Swapping side chains on a minibinder for an FtsK gamma domain protein

The target, an FtsK gamma domain-containing protein from Fimbriiglobus ruber: MTKALIGGNSVEQLKSIIARVEKLEEEKAGIAADIRDIFAEAKGNGFDVKAIRSIIKIRKMDASEREEAETVLDTYLHALGMVPEFEAFDEAKEQAVENESADQLAKPDGHYLQAVTLVVLDRNASASYLQRLLKIRYNHAAELIERMEREGIVGPANHLGKREVLRKPEGEAA

The starting binder, a 79-residue miniprotein: SEAVDLTPGQRRRSVAETRRMVYYFRMAVVRGVLTAAEIEEFYRLIRARLAQFGGDPSPEVVRLRIKARRAYERFLRQQ

Predicted structure:
């Protein structure tokens, strides 16, 4: 092989890779030994090791348990004040919104802003499209499109019933 | 608290709808498809929806609250 490991640098890189793998394999074996010792301790204390192994296996196979653990961690971080530093700023805004909108929030509905997002992103001002993606009634989707026309996001329906999307995603944000 | 009494099925549907709202909110922030005023209104609506679940720390609701907040913080940094 004319292009294989030619230089001494390539040989040294190979030796380094092998050594790093061997070191991690030793660490893995050490961890495995520690796990065996823990199970031996559990058995000595009267626990059913087979049941413990089954519980661990079930928890690994249930992806929702990873999500639950992450959610519990997020809950504890929030309760301990370890969330990102915008939390104090966000609290002031949340209080102002609740005071201003207490009576008006009985029926919160974000469908309009969701619909605008989809229409602008996909360049598709079709009521049937919104009906399918947002899982809303056709008449509701048509009302959202009509509102977008009034707000200048889409154009009027042409002779084929199609509408041009007037708002551009990056031209206004950038 | 203005929490609403929901059946388990109503709660699951309401959480699913809120999850969609949060998803589209995150898309709107990342893709720049909404104005700043629209982002503020969208975040307010999401918080109002999450407030309807009350202070009960169900895992799904807490995660949605954090995800929406992080997306809003991303929007603020982009300004």
């Amino acid at each position: 092989m004319t292009k294989a490991l030619i230089g001494g640098n390539s040989v040294e890189q190979l030796k380094s890779i092998i050594a790093r793998v061997e070191k991690l394999e030793e660490e893995k074996a050490g961890i495995a030994a520690d796990i065996r010792d823990i199970f031996a301790e559990a058995k000595g204390n009267g626990f059913d090791v087979k049941a413990i192994r089954s519980i661990i296996k079930i928890r690994k196979m249930d992806a929702s348990e990873r999500e639950e653990a992450e959610t519990v961690l997020d809950t504890y971080l929030h309760a301990l004040g370890m969330v990102p530093e915008f939390e104090a700023f966000d609290e002031a805004k949340e209080q102002a919104v609740e005071n201003e909108s207490a009576d008006q929030l009985a029926k919160p509905d974000g469908h309009y802003l969701q619909a605008v997002t989809l229409v602008v992103l996909d360049r598709n001002a079709s009521a049937s499209y919104l009906q399918r993606l947002l899982k809303i009634r056709y008449n509701h989707a048509a009302e959202l499109i009509e509102r977008m026309e009034r707000e200048g996001i889409v154009g009027p329906a042409n002779h084929l019933g199609k509408r041009e999307v007037l708002r551009k995603p990056e031209g206004e944000a950038a | 608290s203005e929490a609403v009494d929901l059946t388990p099925g109503q709660r699951r549907r309401s959480v699913a709808e809120t999850r969609r709202m949060v998803y589209y909110f995150r898309m709107a922030v990342v893709r720049g498809v909404l104005t700043a005023a629209e982002i503020e209104e969208f975040y307010r609506l999401i918080r109002a929806r999450l407030a309807q679940f009350g202070g009960d720390p169900s895992p799904e609701v807490v995660r949605l609250r954090i995800k929406a907040r992080r997306a809003y913080e991303r929007f603020l940094r982009q300004q």

The site is largely helical, with a greasy patch around target L113, V116, T117, V120, L121 and L134, and charged residues such as E151 and R167 nearby. The binder meets it with its first two helices and the loop between them. All structures and outcomes here come from computation, not experiment.

Trial 1. What does G32->R do in the binder's loop? Prediction: a large gain. Glycine only grazes target P169 and E170, while arginine lies against E170 and forms a backbone-to-backbone hydrogen bond with it. The pose shifts too, bringing binder R20 onto target F86 and L134, so the benefit may extend beyond the loop. This becomes the current lead.

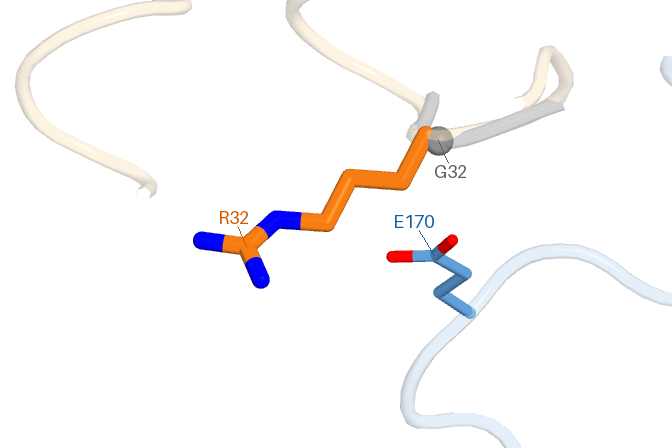
G32->R beside target E170, with the old binder laid onto the new pose; the old side chain is gray, the new one orange and target residues blue. These views use one predicted model apiece and draw its polar contacts as dashes; the text counts only contacts that most of the models share.

Trial 2. How do R20->T, F42->T and R70->K fare together? Prediction: the design ranks far lower. In helix 1, R20 packs against target F86 and L134 and makes hydrogen bonds; in helix 2, F42 covers target L113 and Q114. The short threonines hardly reach the target, and K70 loses arginine's hold on target A63 and E67. Any of these losses could contribute.

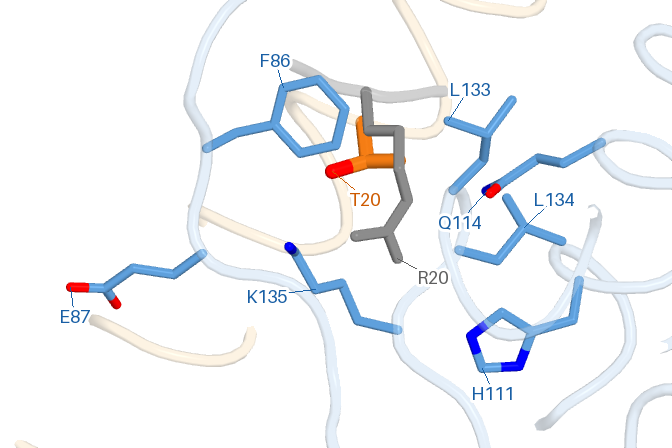
R20->T amid target F86, H111, Q114 and L134.

Trial 3. What about R13->V alone, in helix 1? Prediction: the binder is far less likely to bind, by the model. Arginine rests on target F89, but the variant finds no reliable placement, so contacts cannot explain the result. Valine's poor fit in helices is one possible cause.

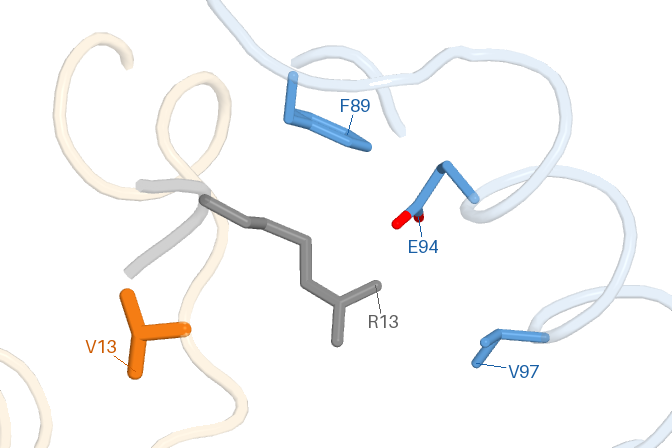
R13->V near target F89, E94 and V97, with the variant laid onto the earlier pose.

Trial 4. Does L34->F in the loop make a difference? Prediction: the ranking is about level. Phenylalanine keeps leucine's contact with target V116 and adds L113, but binder V33 and E38 give up some packing. The ring seems to trade one contact for another, and the current lead stays.

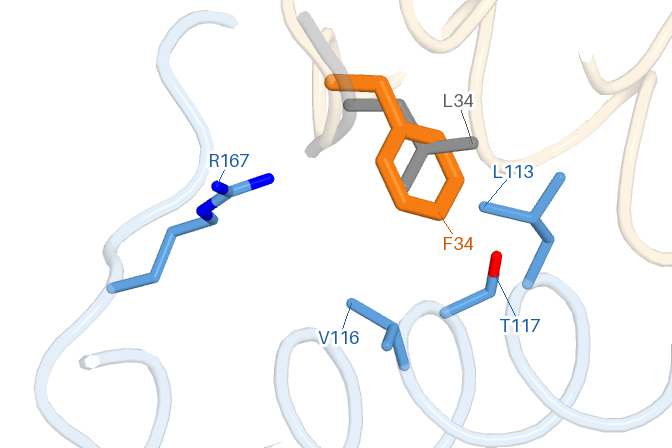
L34->F by target L113 and V116, with the old binder laid onto the new pose.

Trial 5. What comes of A28->V, L45->Y and R70->H? Prediction: a large loss. V28 touches target T117 as alanine does, and Y45 settles on target G110, which leucine only brushes. In helix 3, H70 keeps target E67 but drops the hydrogen bond to A63. These modest changes do not account for so large a fall.

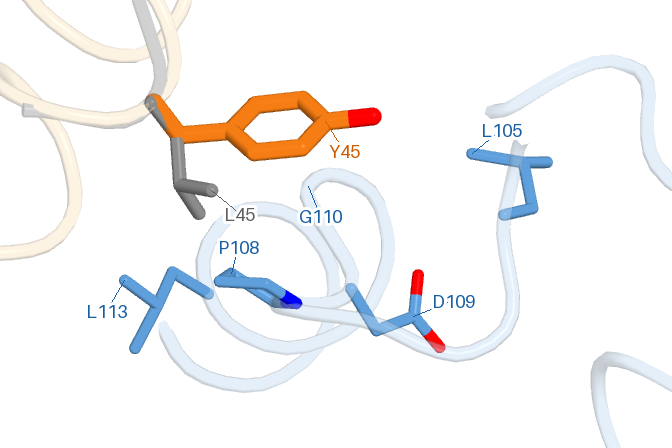
L45->Y beside target D109, G110 and L113.

Trial 6. And K67->Y, in helix 3? Prediction: the swap strongly destabilizes the complex. Lysine lies against target E67 and forms a salt bridge with target E70; with tyrosine, no dependable pose emerges. Lost charge and added bulk are both possible causes.

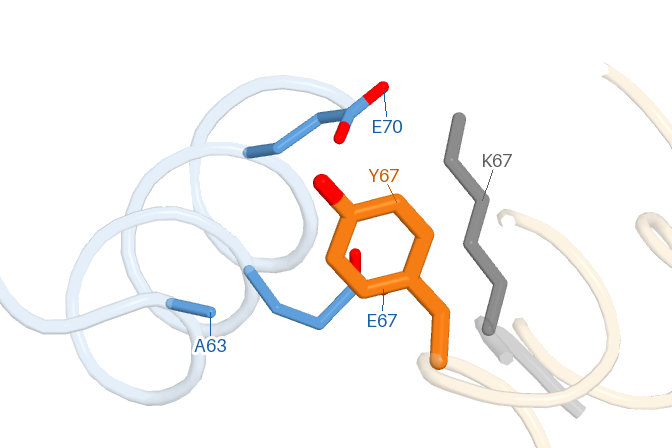
K67->Y near target E67 and E70, with the variant laid onto the earlier pose.

Trial 7. How does E38->F play out in helix 2? Prediction: it ranks far worse. Glutamate packs on target L113 and pairs with R167, despite the like-charged E151 nearby. Phenylalanine leaves the binder without a convincing pose, which suggests this spot suits an acid better than a greasy ring.

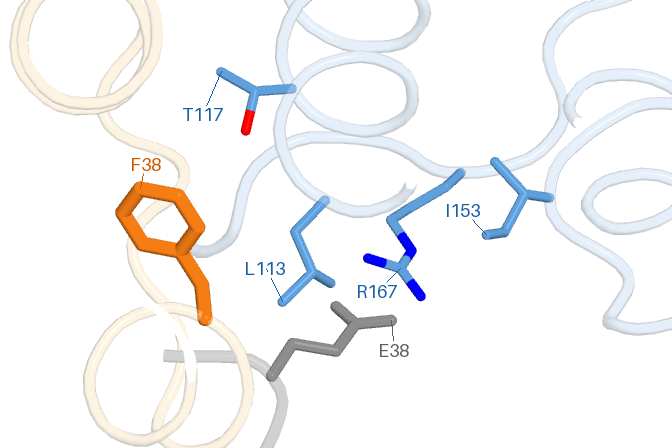
E38->F near target L113 and R167, with the variant laid onto the earlier pose.

Trial 8. What happens with R13->A, A16->K and R74->G? Prediction: little change. Binder position 13 lets go of target F89, position 74 loses its salt bridge to target E68, and K16 just skims target E87. Both arginine contacts look dispensable here, so losing F89 alone probably does not explain trial 3. None is kept.

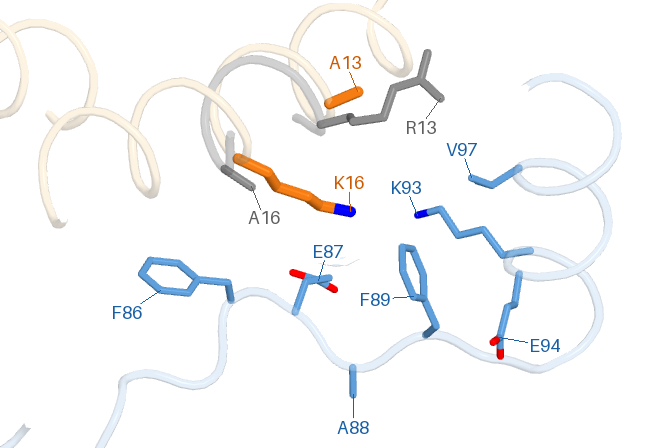
R13->A and A16->K near target F86, E87 and F89.

Trial 9. Where do T7->D, R31->Y and E41->L leave the design? Prediction: roughly where it was. Position 7 has no lasting target contact either way. Y31 retains arginine's packing on target T75 and L121 and adds a hydrogen bond to the T75 backbone, while L41 adds target D109 to L113. Binder R70 loses target A63, perhaps offsetting this, and the current lead is unchanged.

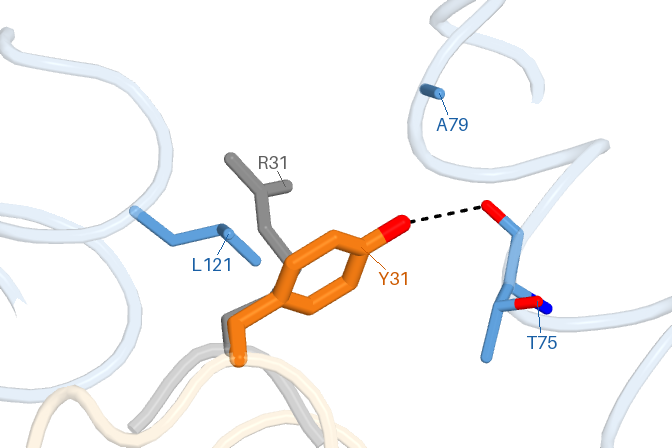
R31->Y by target T75 and L121, with the old binder laid onto the new pose.

Trial 10. What is the effect of T7->Y, Y24->V and M27->Y? Prediction: no clear gain or loss. Y7 still has no stable contact. In helix 1, V24 holds target Q114 and T117 but gives up L118 and L134, while Y27 keeps target H78 and L121 but loses T75. One ring may compensate for the other, though the contacts do not show it. The swaps are dropped.

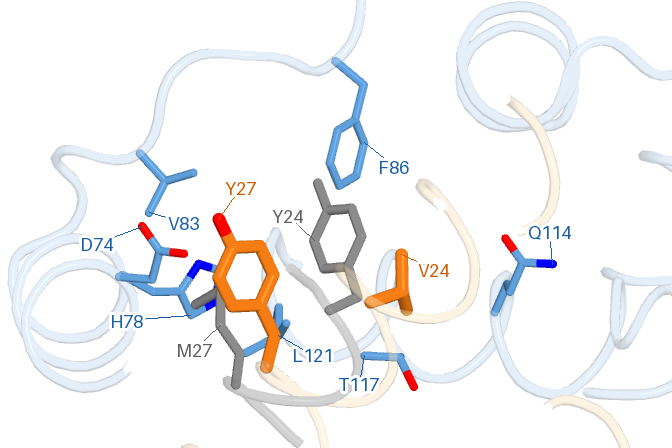
Y24->V and M27->Y among target H78, Q114, T117 and L121.

Trial 11. How about R12->Y, A16->W and R70->N? Prediction: the design ranks about the same. In helix 1, Y12 packs on target F89, and W16 spreads over target F86, F89, K93 and K135, far beyond alanine's reach. N70 surrenders arginine's grip on target A63 and E67. The extra aromatic surface brings no net benefit and is not carried forward.

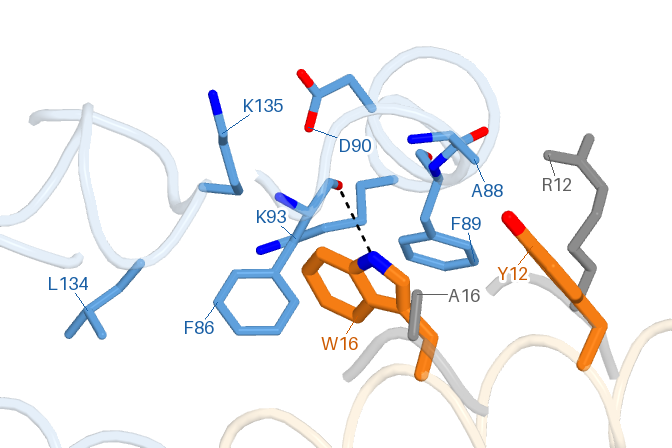
R12->Y and A16->W near target F86, F89, K93 and K135.

Trial 12. What do S14->A, E17->A and V30->L do to helix 1? Prediction: the design ranks higher. L30 extends valine's contact with target T71 to V72, and binder R49 gains a hydrogen bond to the backbone of target L105. A14 only grazes L105, and position 17 has no persistent contact before or after. Longer reach and helix-friendly alanines may both help, but no swap is isolated. All three enter the current lead.

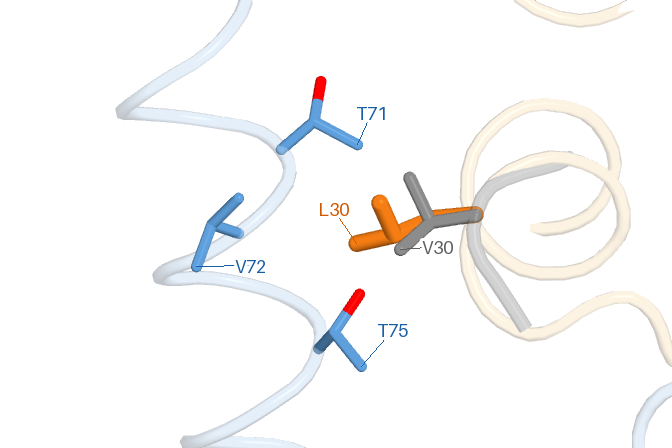
V30->L beside target T71, V72 and T75.

Trial 13. What does K67->N do? Prediction: the ranking barely moves. Asparagine loses both target E67 and the salt bridge to target E70, and binder R49 releases L105. The charge therefore looks optional, making tyrosine's bulk or aromatic character the likelier trouble in trial 6. Lysine stays.

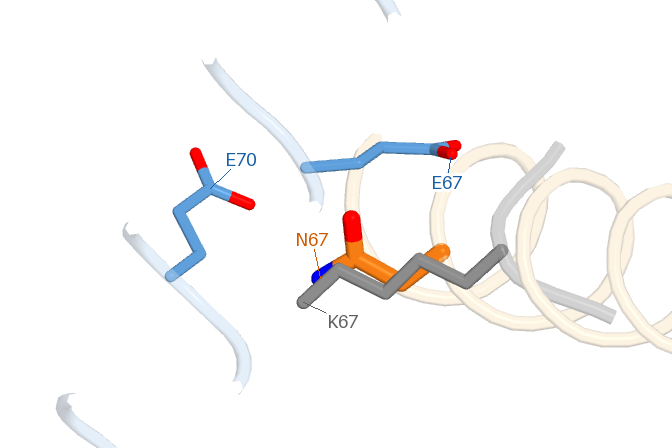
K67->N near target E67 and E70.

Trial 14. Do R12->Q, A14->G and R26->E shift the balance? Prediction: essentially no change. Q12 picks up target E87, and G14 has no regular contact. In helix 1, E26 forfeits arginine's hydrogen bond to target T71 and salt bridge to target D74. The contacts leave it unclear why this charge reversal is tolerated. The current lead stands.

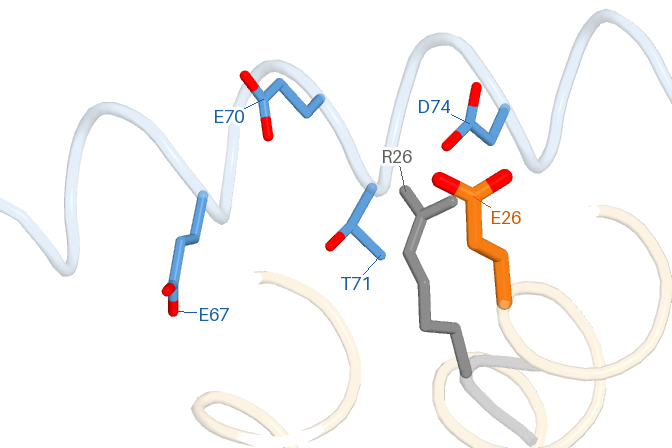
R26->E near target E70, T71 and D74.

Trial 15. What follows from M27->Q, E38->D and K67->R? Prediction: a loss. D38 and R67 preserve their salt bridges to target R167 and E70. Q27 exchanges methionine's packing on target H78 and L121 for a hydrogen bond to the target D74 backbone, and binder V33 loses its bond to R167. A polar group in a greasy spot is a plausible but unproven cause, and the set is discarded.

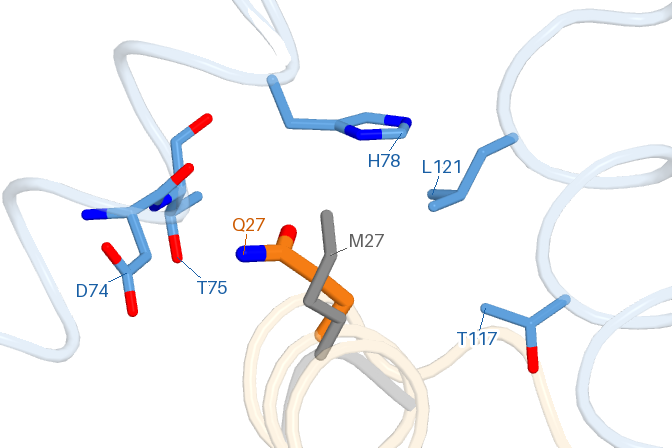
M27->Q among target D74, H78 and L121.

Trial 16. How do R20->K, Y23->Q and E41->M compare? Prediction: they destabilize the complex. K20 loses arginine's contacts with target F86, L134 and K135. Also in helix 1, Q23 loses tyrosine's packing on target D74, P84 and F86 and its hydrogen bond to H78. M41 still touches target L113. The pose moves, probably because two neighboring anchors go at once, and the current lead remains.

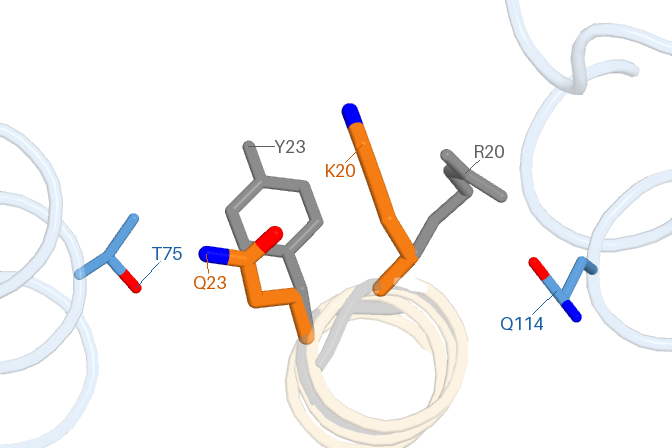
R20->K and Y23->Q near target T75 and Q114, with the old binder laid onto the new pose.

Trial 17. What of R12->E, R32->K and L34->M? Prediction: the design ranks lower. K32 keeps arginine's contacts with target E170, and M34 adds target L113 to V116. However, E12 sits near the like-charged target E87, and binder M21, Y24 and M27 each lose some packing. Repulsion or a loosened helix 1 could be responsible; nothing is kept.

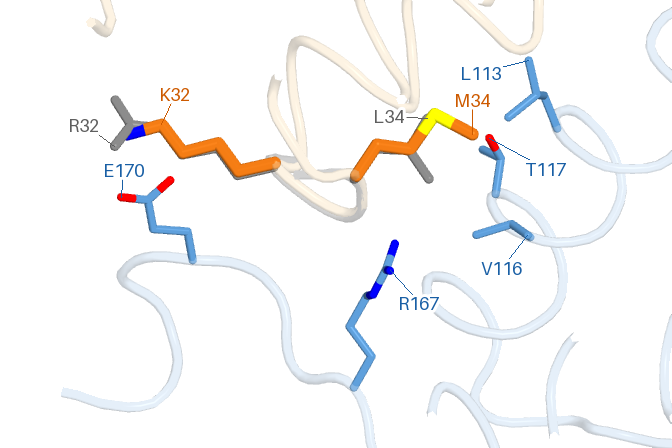
R32->K and L34->M by target L113, V116 and E170.

Trial 18. What results from R12->E, Y23->Q and A28->E? Prediction: the binder is much less likely to bind, by the model. E12 makes no sustained contact, Q23 merely brushes target P84, and E28 loses alanine's fit against target T117. The pose shifts and binder R20 leaves target L134. Losing the ring and putting a charge in a snug spot may both matter.

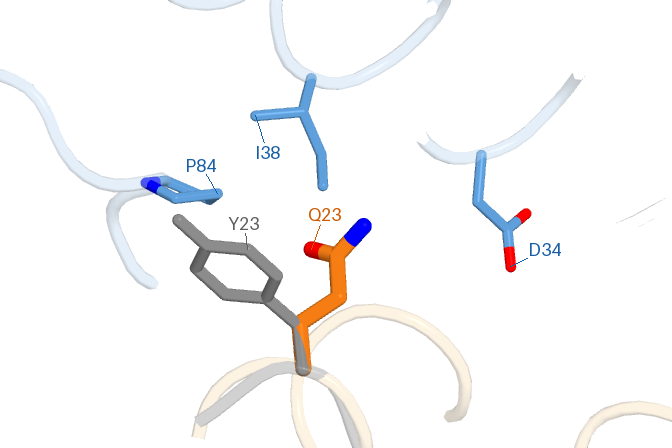
Y23->Q with target D34, I38 and P84, the old binder laid onto the new pose.

The best design overall comes from trial 12 and carries S14->A, E17->A, V30->L and G32->R. It ranks far above the start and has a confidently predicted interface.

Its sequence: SEAVDLTPGQRRRAVAATRRMVYYFRMAVLRRVLTAAEIEEFYRLIRARLAQFGGDPSPEVVRLRIKARRAYERFLRQQ

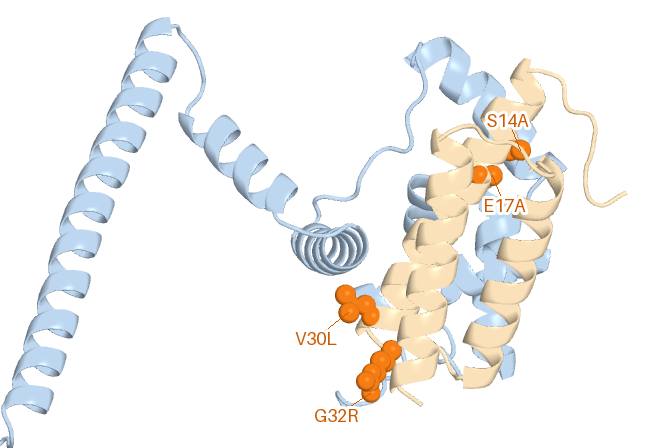
The final complex, with the target pale blue, the binder pale orange and side chains that differ from the start as orange spheres.

So what does this target want? The predictions favor arginine at binder position 32, against target E170, the only swap to give a gain on its own. They favor an acid at 38 facing target R167. Hydrophobic binder residues Y24, M27, V33, L34 and F42 cover the central patch, with some room for substitution at 24, 27 and 34.

Evidence from combined swaps is less certain. It points to keeping binder R20 and Y23 around target F86, a small A28 against target T117, and L30 on target T71 and V72, along with alanines at 14 and 17. The salt bridges from binder positions 26, 67 and 74 appear optional.

The predictions disfavor valine at binder position 13, phenylalanine at 38 and tyrosine at 67, and more tentatively glutamate at 12 or 28 and glutamine at 23 or 27. Extra contacts alone do not reliably improve predicted binding.